Scientist: The target is a CubicO group peptidase, beta-lactamase class C family, from Micromonosporaceae.

Target sequence: MPEIEGFSGVVTLTRAGRPVTSVTGGGCTPTTPFQIASVSKNFASTLTMMLVEEGLLDLHEPLDHWLPEAPRSWHALSLHHLLSNTSGIGHWTDVPGMDPFVPATRDERLELVLRAPLQSEPGRQFRYSSPAFILVGVVAERATGSPYGKLLAERILQPLGLTRTASGIRPPDAAPGHRAGKPVEPWDVASMIGSGDLCSTAEDLVAYARAVEDGGLVSPASLALMRTRHSTFIEPDRTPDGRLEVTGYGYGHYVGTFDGRPAALHTGDNPGYRSLVGWLPDGVGIVALSNEDSVRWEDVLARVL

Starting minibinder: MKVKDFTPEEIKEFFEEFEKLDRDFSTMGEFEAKRYFKRKGYTPEEFEEMEELYYEMLELYLEIIDYYEEEKRRRRR

Predicted complex (target, then binder):
């Protein structure tokens, strides 16, 4: 079993959804909760596709159907654009007045996003946007009449028994986050529904990732659509060993190849925390969580794969 | 260089500069950070140099915070 010196967190490798190896450090265990940051976007995308399958949402209907307060410049936007990161809605630093280090309500953040000019034309290019995923969460609420956290719990968390996963709530036994080895105050993520709001465990993420792959949440057609490259990077991102190549984005999935064969993953980065969920070839999966935000997943992957 | 060797104005300027950079680095994931800075005109080599500088500044930032928390405790005794 590989060891990762100085590592704080949990890395779990799976085969056909079953854990085969776990590496732990820093007092963390597979049941220790962490903020998982943008891995939350994968959950939001899965939930959205479930609602599409139920007939409550349509990926291509104009966004203003659910957001009548949306500016006129958003006439061409749909859930497809939000989920694929092609909306042109800016990321945190592109939205005037937006600061994720300063506490705010979800509605306060929504107001700022609605007033911000689009950074590119809808559908034109990949542009990563956490604010776009807050809108995914808001649309899900509007379509169902249910608060996002309750909706997520009822449709995903409870059916899978993910008892240590929650939106906007930090469990008292969550791993304390660190920056450069020093404790840091965690973000208040309650306002970041859909984009980065979850705390979870390696154990729960393994079960979640299996359910995504096995058709336990969405149909095979929906999963294929989620893993279709809806936006392509001008240049792929590669790990230094060349084994992982990320070429674009689907719905809440980075997509590319591992050892030349199709792979999907998502990372998460909050102050004090790093996360990774990966679906690799031959039924291999990885879940990696750290409460030290200087961790680089390229180094971890090289050690465990 | 020691924290006590900085004037209050130098510390203020450093915090202002660091916080600008930190917002960029703290809000982006591993795969999107390179593309973000490329859009801002950085070459891959310039991004790597800036990333290294960022982590050096973070270390100093945390040392300054630690120094002032220690000074606060010392003065209350």
């Amino acid at each position: 079993m590989p060891e990762i010196e100085g590592f704080s967190g949990v890395v779990t490798l799976t085969r056909a959804g079953r854990p085969v190896t776990s590496v732990t450090g820093g007092g963390c265990t597979p049941t220790t909760p962490f903020q998982i940051a943008s891995v939350s976007k994968n959950f939001a995308s899965t939930l959205t596709m479930m609602l599409v399958e139920e007939g409550l949402l349509d990926l291509h209907e104009p966004l203003d159907h659910w957001l009548p307060e949306a500016p006129r410049s958003w006439h061409a936007l749909s859930l497809h654009h939000l989920l694929s990161n092609t909306s042109g809605i800016g990321h945190w630093t592109d939205v005037p007045g937006m600061d994720p280090f300063v506490p705010a309500t979800r509605d306060e953040r929504l107001e700022l996003v609605l007033r911000a000019p689009l950074q590119s034309e809808p559908g034109r290019q990949f542009r990563y946007s956490s604010p776009a995923f807050i809108l995914v969460g808001v649309v899900a609420e509007r379509a169902t009449g249910s608060p996002y956290g309750k909706l997520l719990a009822e449709r995903i968390l409870q059916p899978l028994g993910l008892t240590r996963t929650a939106s906007g709530i930090r469990p008292p036994d969550a791993a304390p986050g660190h920056r450069a080895g020093k404790p840091v105050e965690p973000w208040d993520v309650a306002s970041m529904i859909g984009s980065g709001d979850l705390c979870s465990t390696a154990e729960d993420l393994v079960a979640y990732a299996r359910a995504v792959e096995d058709g336990g949440l969405v149909s095979p057609a929906s999963l294929a659509l989620m893993r279709t490259r809806h936006s392509t990077f001008i240049e792929p991102d590669r790990t230094p060993d060349g084994r992982l190549e990320v070429t674009g984005y689907g719905y809440g999935h980075y997509v590319g190849t591992f050892d030349g064969r199709p792979a999907a993953l998502h990372t998460g980065d909050n102050p004090g925390y790093r996360s990774l969920v990966g679906w690799l070839p031959d039924g291999v999966g990885i879940v990696a969580l750290s409460n030290e935000d200087s961790v680089r997943w390229e180094d971890v992957l090289a050690r465990v794969l | 260089m020691k924290v006590k060797d900085f004037t209050p104005e130098e510390i203020k300027e450093f915090f202002e500069e660091f916080e600008k950079l930190d917002r960029d680095f703290s809000t982006m994931g591993e795969f999107e950070a390179k593309r973000y800075f490329k859009r801002k005109g950085y070459t891959p080599e310039e991004f790597e140099e800036m990333e290294e500088l960022y982590y050096e500044m973070l270390e100093l930032y945390l040392e300054i915070i630690d120094y002032y928390e220690e000074e606060k405790r010392r003065r209350r005794r």

Colleague: All structures and changes in binding here are predicted, not measured.

Scientist: How does G29N+R35I+K38H compare with the starting design?

Colleague: It probably underperforms, and has no reliable modelled pose. In the parent, binder Arg35 and Lys38 form salt bridges with target Asp237 and Glu235. Giving up both positive charges beside this acidic loop may be costly.

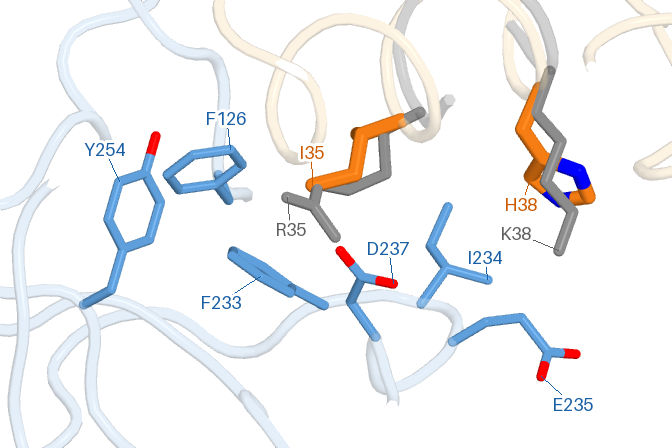
R35I and K38H near target Phe126, Phe233, Glu235 and Asp237, with old side chains gray, new ones orange and target residues blue. These views use one predicted model apiece and draw its polar contacts as dashes; the text follows the consensus of the predictions, so the two can differ.

Scientist: Would swapping the parent for R23L+R39K+E63L improve our hit?

Colleague: No, a predicted setback, with placement again uncertain. Binder Arg23 pairs with target Asp99 and rests against Phe101. Leucine cannot keep that salt bridge, though the other mutations may contribute.

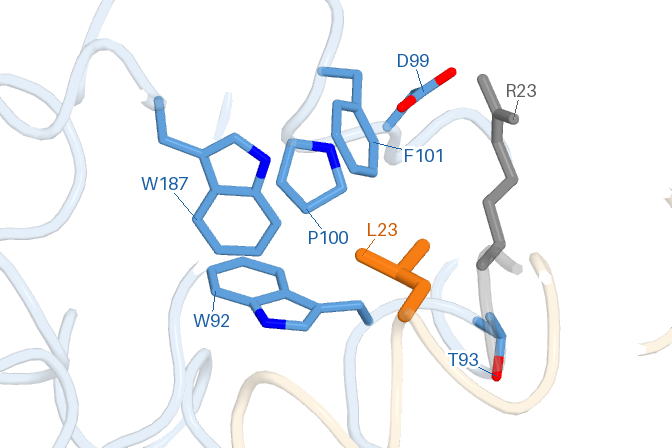
R23L beside target Asp99, Pro100 and Phe101.

Scientist: Does T27Y+Y36H+E59W sacrifice binding strength?

Colleague: No, predicted strength is preserved. Binder Tyr27 keeps threonine's contacts with target His91, Trp92 and Trp187, adds packing against Thr93, Pro100 and Phe101, and hydrogen-bonds to Asp99. However, binder His36 loses tyrosine's hydrogen bond to target Thr93, and position 59 stays unengaged. Gains and losses may cancel, and the parent stays.

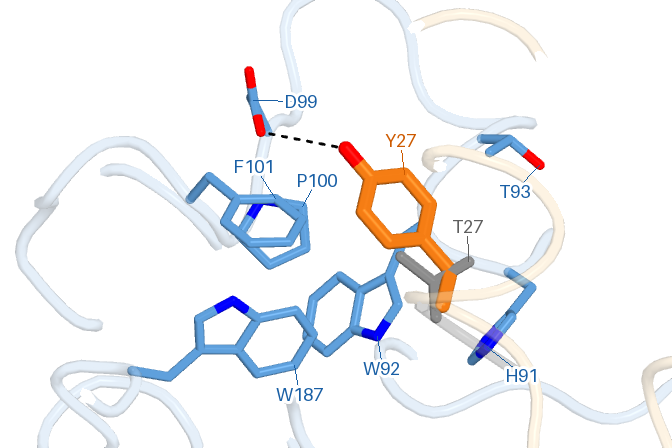
T27Y among target His91, Trp92, Asp99, Phe101 and Trp187.

Scientist: How does R23N+F31L+Y54D fare?

Colleague: It likely falls short of the parent, and no pose is convincing. Binder Phe31 nestles against target Asp237, Val246, Leu265 and Thr267, a largely nonpolar patch that leucine may underfill. The binder's Arg23 salt bridge goes too.

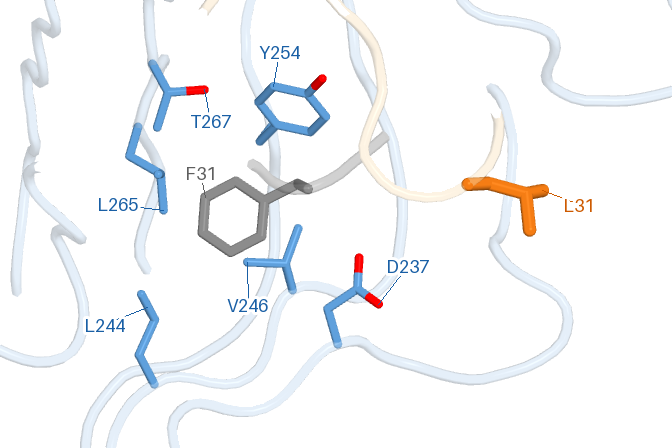
F31L near target Val246, Leu265 and Thr267, with the candidate overlaid on the parent's pose.

Scientist: Would R23K+G29R+Y55E be a better hit?

Colleague: No, it is a step back in the predictions, with no trustworthy pose. Lysine keeps the charge at binder position 23, but binder Gly29 only grazes target Asp269, and arginine might crowd that turn.

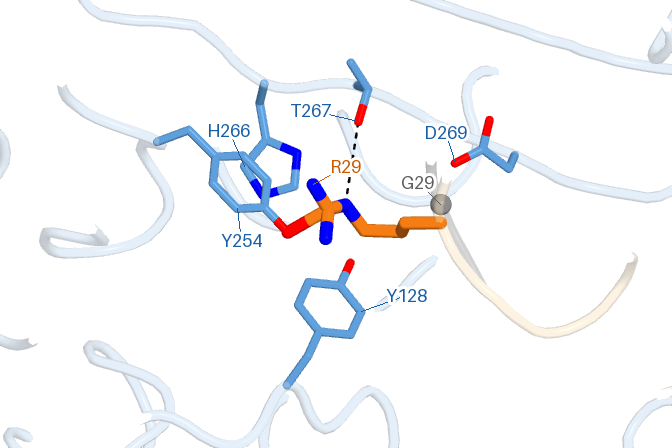
G29R near target Tyr128, Tyr254 and Asp269.

Scientist: Does D22E+Y36T+L62W cost binding strength?

Colleague: Yes, predicted strength drops, and the candidate cannot be placed reliably. Binder Asp22 pairs with target Arg179, Tyr36 hydrogen-bonds to target Thr93, and Leu62 lies against target Ala180 and Lys182. A longer acid, a shorter hydrogen bonder or a bulky ring could each upset the fit.

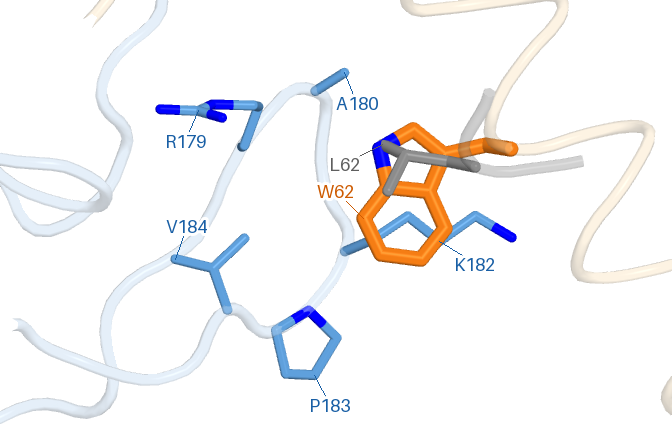
L62W beside target Arg179, Ala180 and Lys182.

Scientist: How does D22K+M28I+R35V measure up?

Colleague: It probably trails the parent, with its pose unresolved. Binder Lys22 would face target Arg179 with a like charge, and Ile28 replaces a methionine touching target His91. Valine at binder position 35, like isoleucine earlier, offers the acidic loop no polar group.

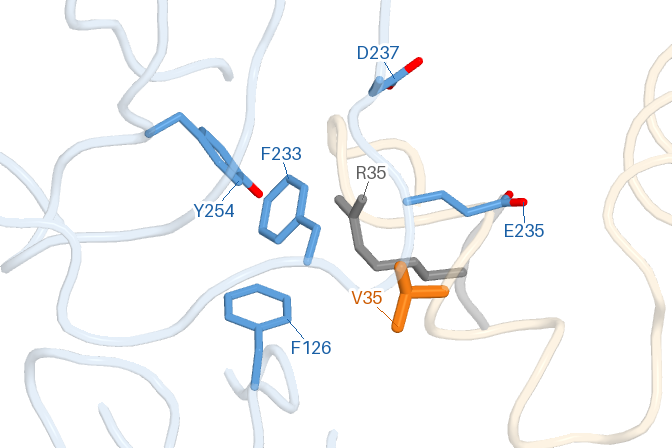
R35V near target Phe126, Phe233 and Asp237.

Scientist: Would switching to R35Q+E51Y+Y55F improve our hit?

Colleague: Yes, a large predicted improvement, making this the parent. Binder Gln35 still packs against target Phe126 and Phe233, but trades the Asp237 salt bridge for hydrogen bonds to the backbone of Ile234 and Glu235. That suggests polar reach matters more there than charge. Binder Tyr51 lies against target Arg296 in place of a salt bridge, and binder Phe55 meets target Ser294, where tyrosine only brushed Arg296. No single mutation can be credited.

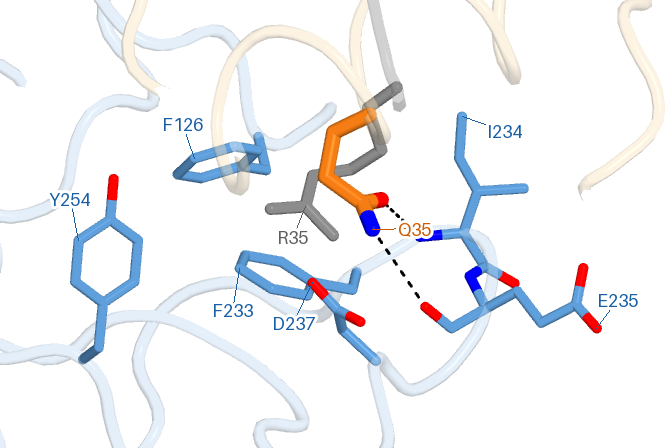
R35Q with target Phe126, Phe233, Ile234 and Glu235.

Scientist: Does L58K give up any strength?

Colleague: No, predicted strength improves, and this becomes the parent. Like leucine, binder Lys58 packs against target Arg179, but its amine adds a salt bridge to Asp293 and a hydrogen bond to Ser294. These apparently outweigh the nearby positive charges of target Arg179 and Arg274.

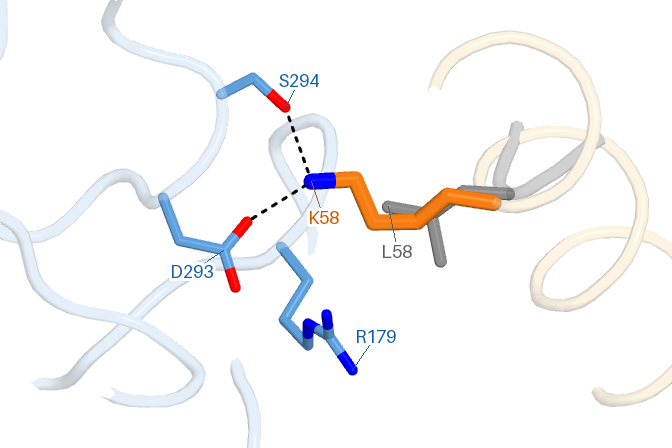
L58K with target Arg179, Asp293 and Ser294.

Scientist: What does R39L+Y61W+L62G do relative to the parent?

Colleague: It probably outperforms it, and all three mutations carry forward. Binder Arg39 hydrogen-bonds to target Gln125 and the Phe126 backbone, but sits by positively charged Arg127. Leucine gives up the bonds and the like charge, packing against Gln125, Arg127 and Ile234. Binder Trp61 covers target Arg179, Lys182 and Val184, where tyrosine had no lasting contact. Binder Gly62 sheds most of leucine's packing, perhaps making room for that ring.

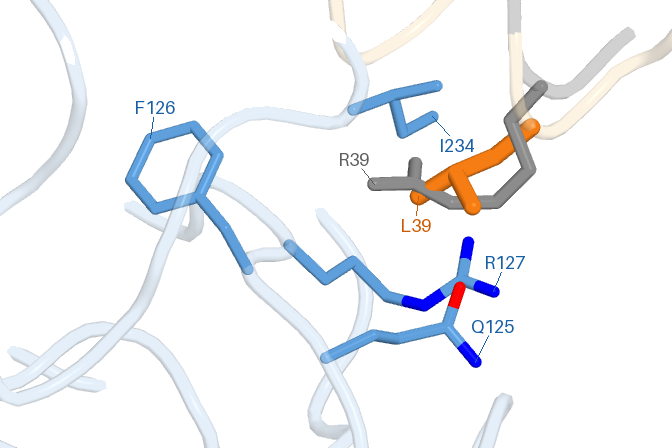
R39L against target Gln125, Arg127 and Ile234.

Scientist: Would D24Q+L39V+Y51E make a better hit?

Colleague: No, a setback is expected. Binder Gln24 loses aspartate's hydrogen bond to target Thr93, the shorter Val39 scarcely reaches leucine's partners, and restoring Glu51 forfeits packing on target Arg296 without recovering the salt bridge. Any of these could contribute.

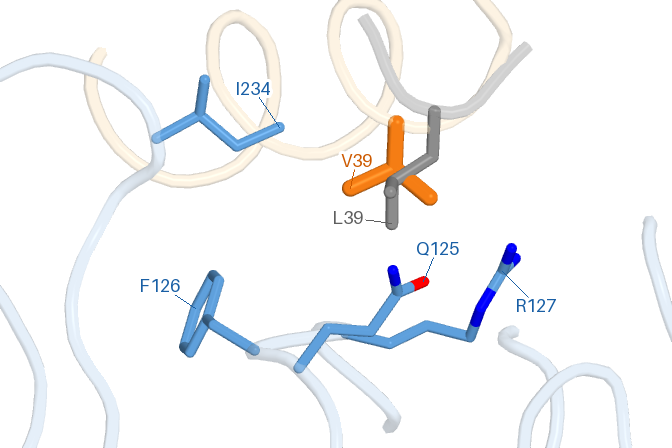
L39V near target Gln125, Arg127 and Ile234.

Scientist: Does E30R+E32W+W61N sacrifice binding strength?

Colleague: Yes, predicted strength falls sharply, and no dependable pose emerges. Binder Glu30 pairs with target Arg296, which arginine would likely repel. Binder Glu32 fits among target Phe126, Tyr128 and Tyr254, hydrogen-bonding to the last, and tryptophan may be too large there. The binder also loses Trp61's broad surface.

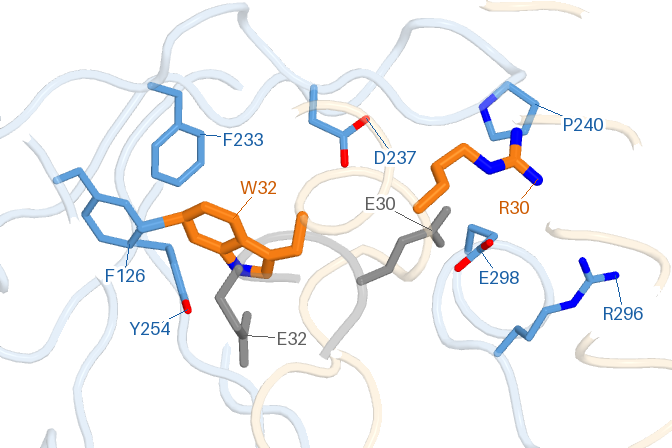
E32W and E30R near target Phe126, Tyr254, Arg296 and Glu298.

Scientist: How does P44S compare?

Colleague: It probably matches the parent, which stays. Binder Ser44 hydrogen-bonds to target Glu235, which proline only skims. The contacts don't explain why that brings no gain.

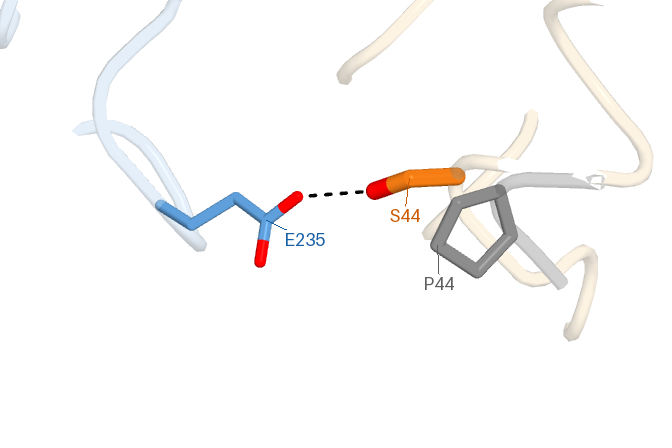
P44S beside target Glu235.

Scientist: Would E59D improve our hit?

Colleague: No, it is predicted to be a lateral change, so it is not kept. Binder Glu59 hardly reaches target Ala180 and aspartate makes no consistent contact, so little seems at stake.

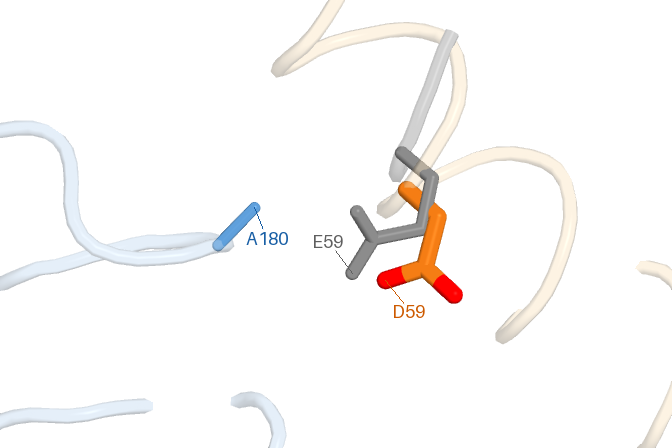
E59D near target Ala180.

Scientist: Which design comes out best overall?

Colleague: The one carrying R35Q+R39L+E51Y+Y55F+L58K+Y61W+L62G, predicted to be far better than the start, with a confidently modelled interface.

Its sequence: MKVKDFTPEEIKEFFEEFEKLDRDFSTMGEFEAKQYFKLKGYTPEEFEEMYELYFEMKELWGEIIDYYEEEKRRRRR

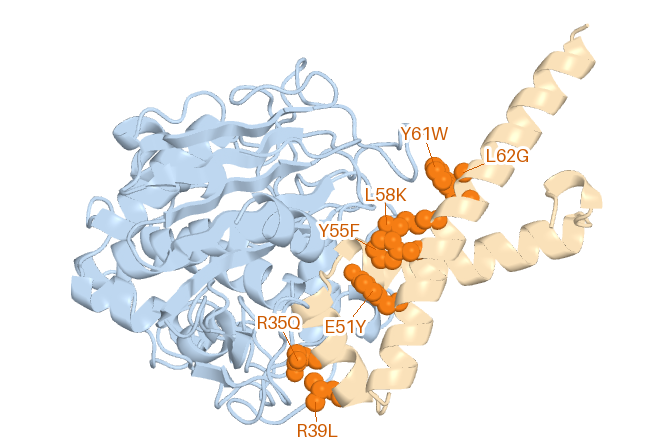
The final complex, with the target pale blue, the binder pale orange and side chains that differ from the start as orange spheres.

Scientist: What does this target want from a binder?

Colleague: The predictions favor keeping binder Asp22, Arg23, Glu30 and Lys38 opposite target Arg179, Asp99, Arg296 and Glu235. Between these charges, the binder keeps Asp24 for hydrogen bonding, a compact Gly29, and Phe31 and Glu32 for packing. They also favor glutamine at binder position 35 for backbone hydrogen bonds and leucine at 39 beside target Arg127. On the binder's third helix, they favor aromatics at 51 and 55 against target Arg296, lysine at 58 reaching target Asp293, and tryptophan at 61 with glycine at 62.

They argue against reversing charges at binder positions 22 and 30, adding bulk at 29 or 32, and placing short, branched side chains at 35 or 39. Of the gains, only Lys58 is isolated, so the other preferences are inferred from combinations.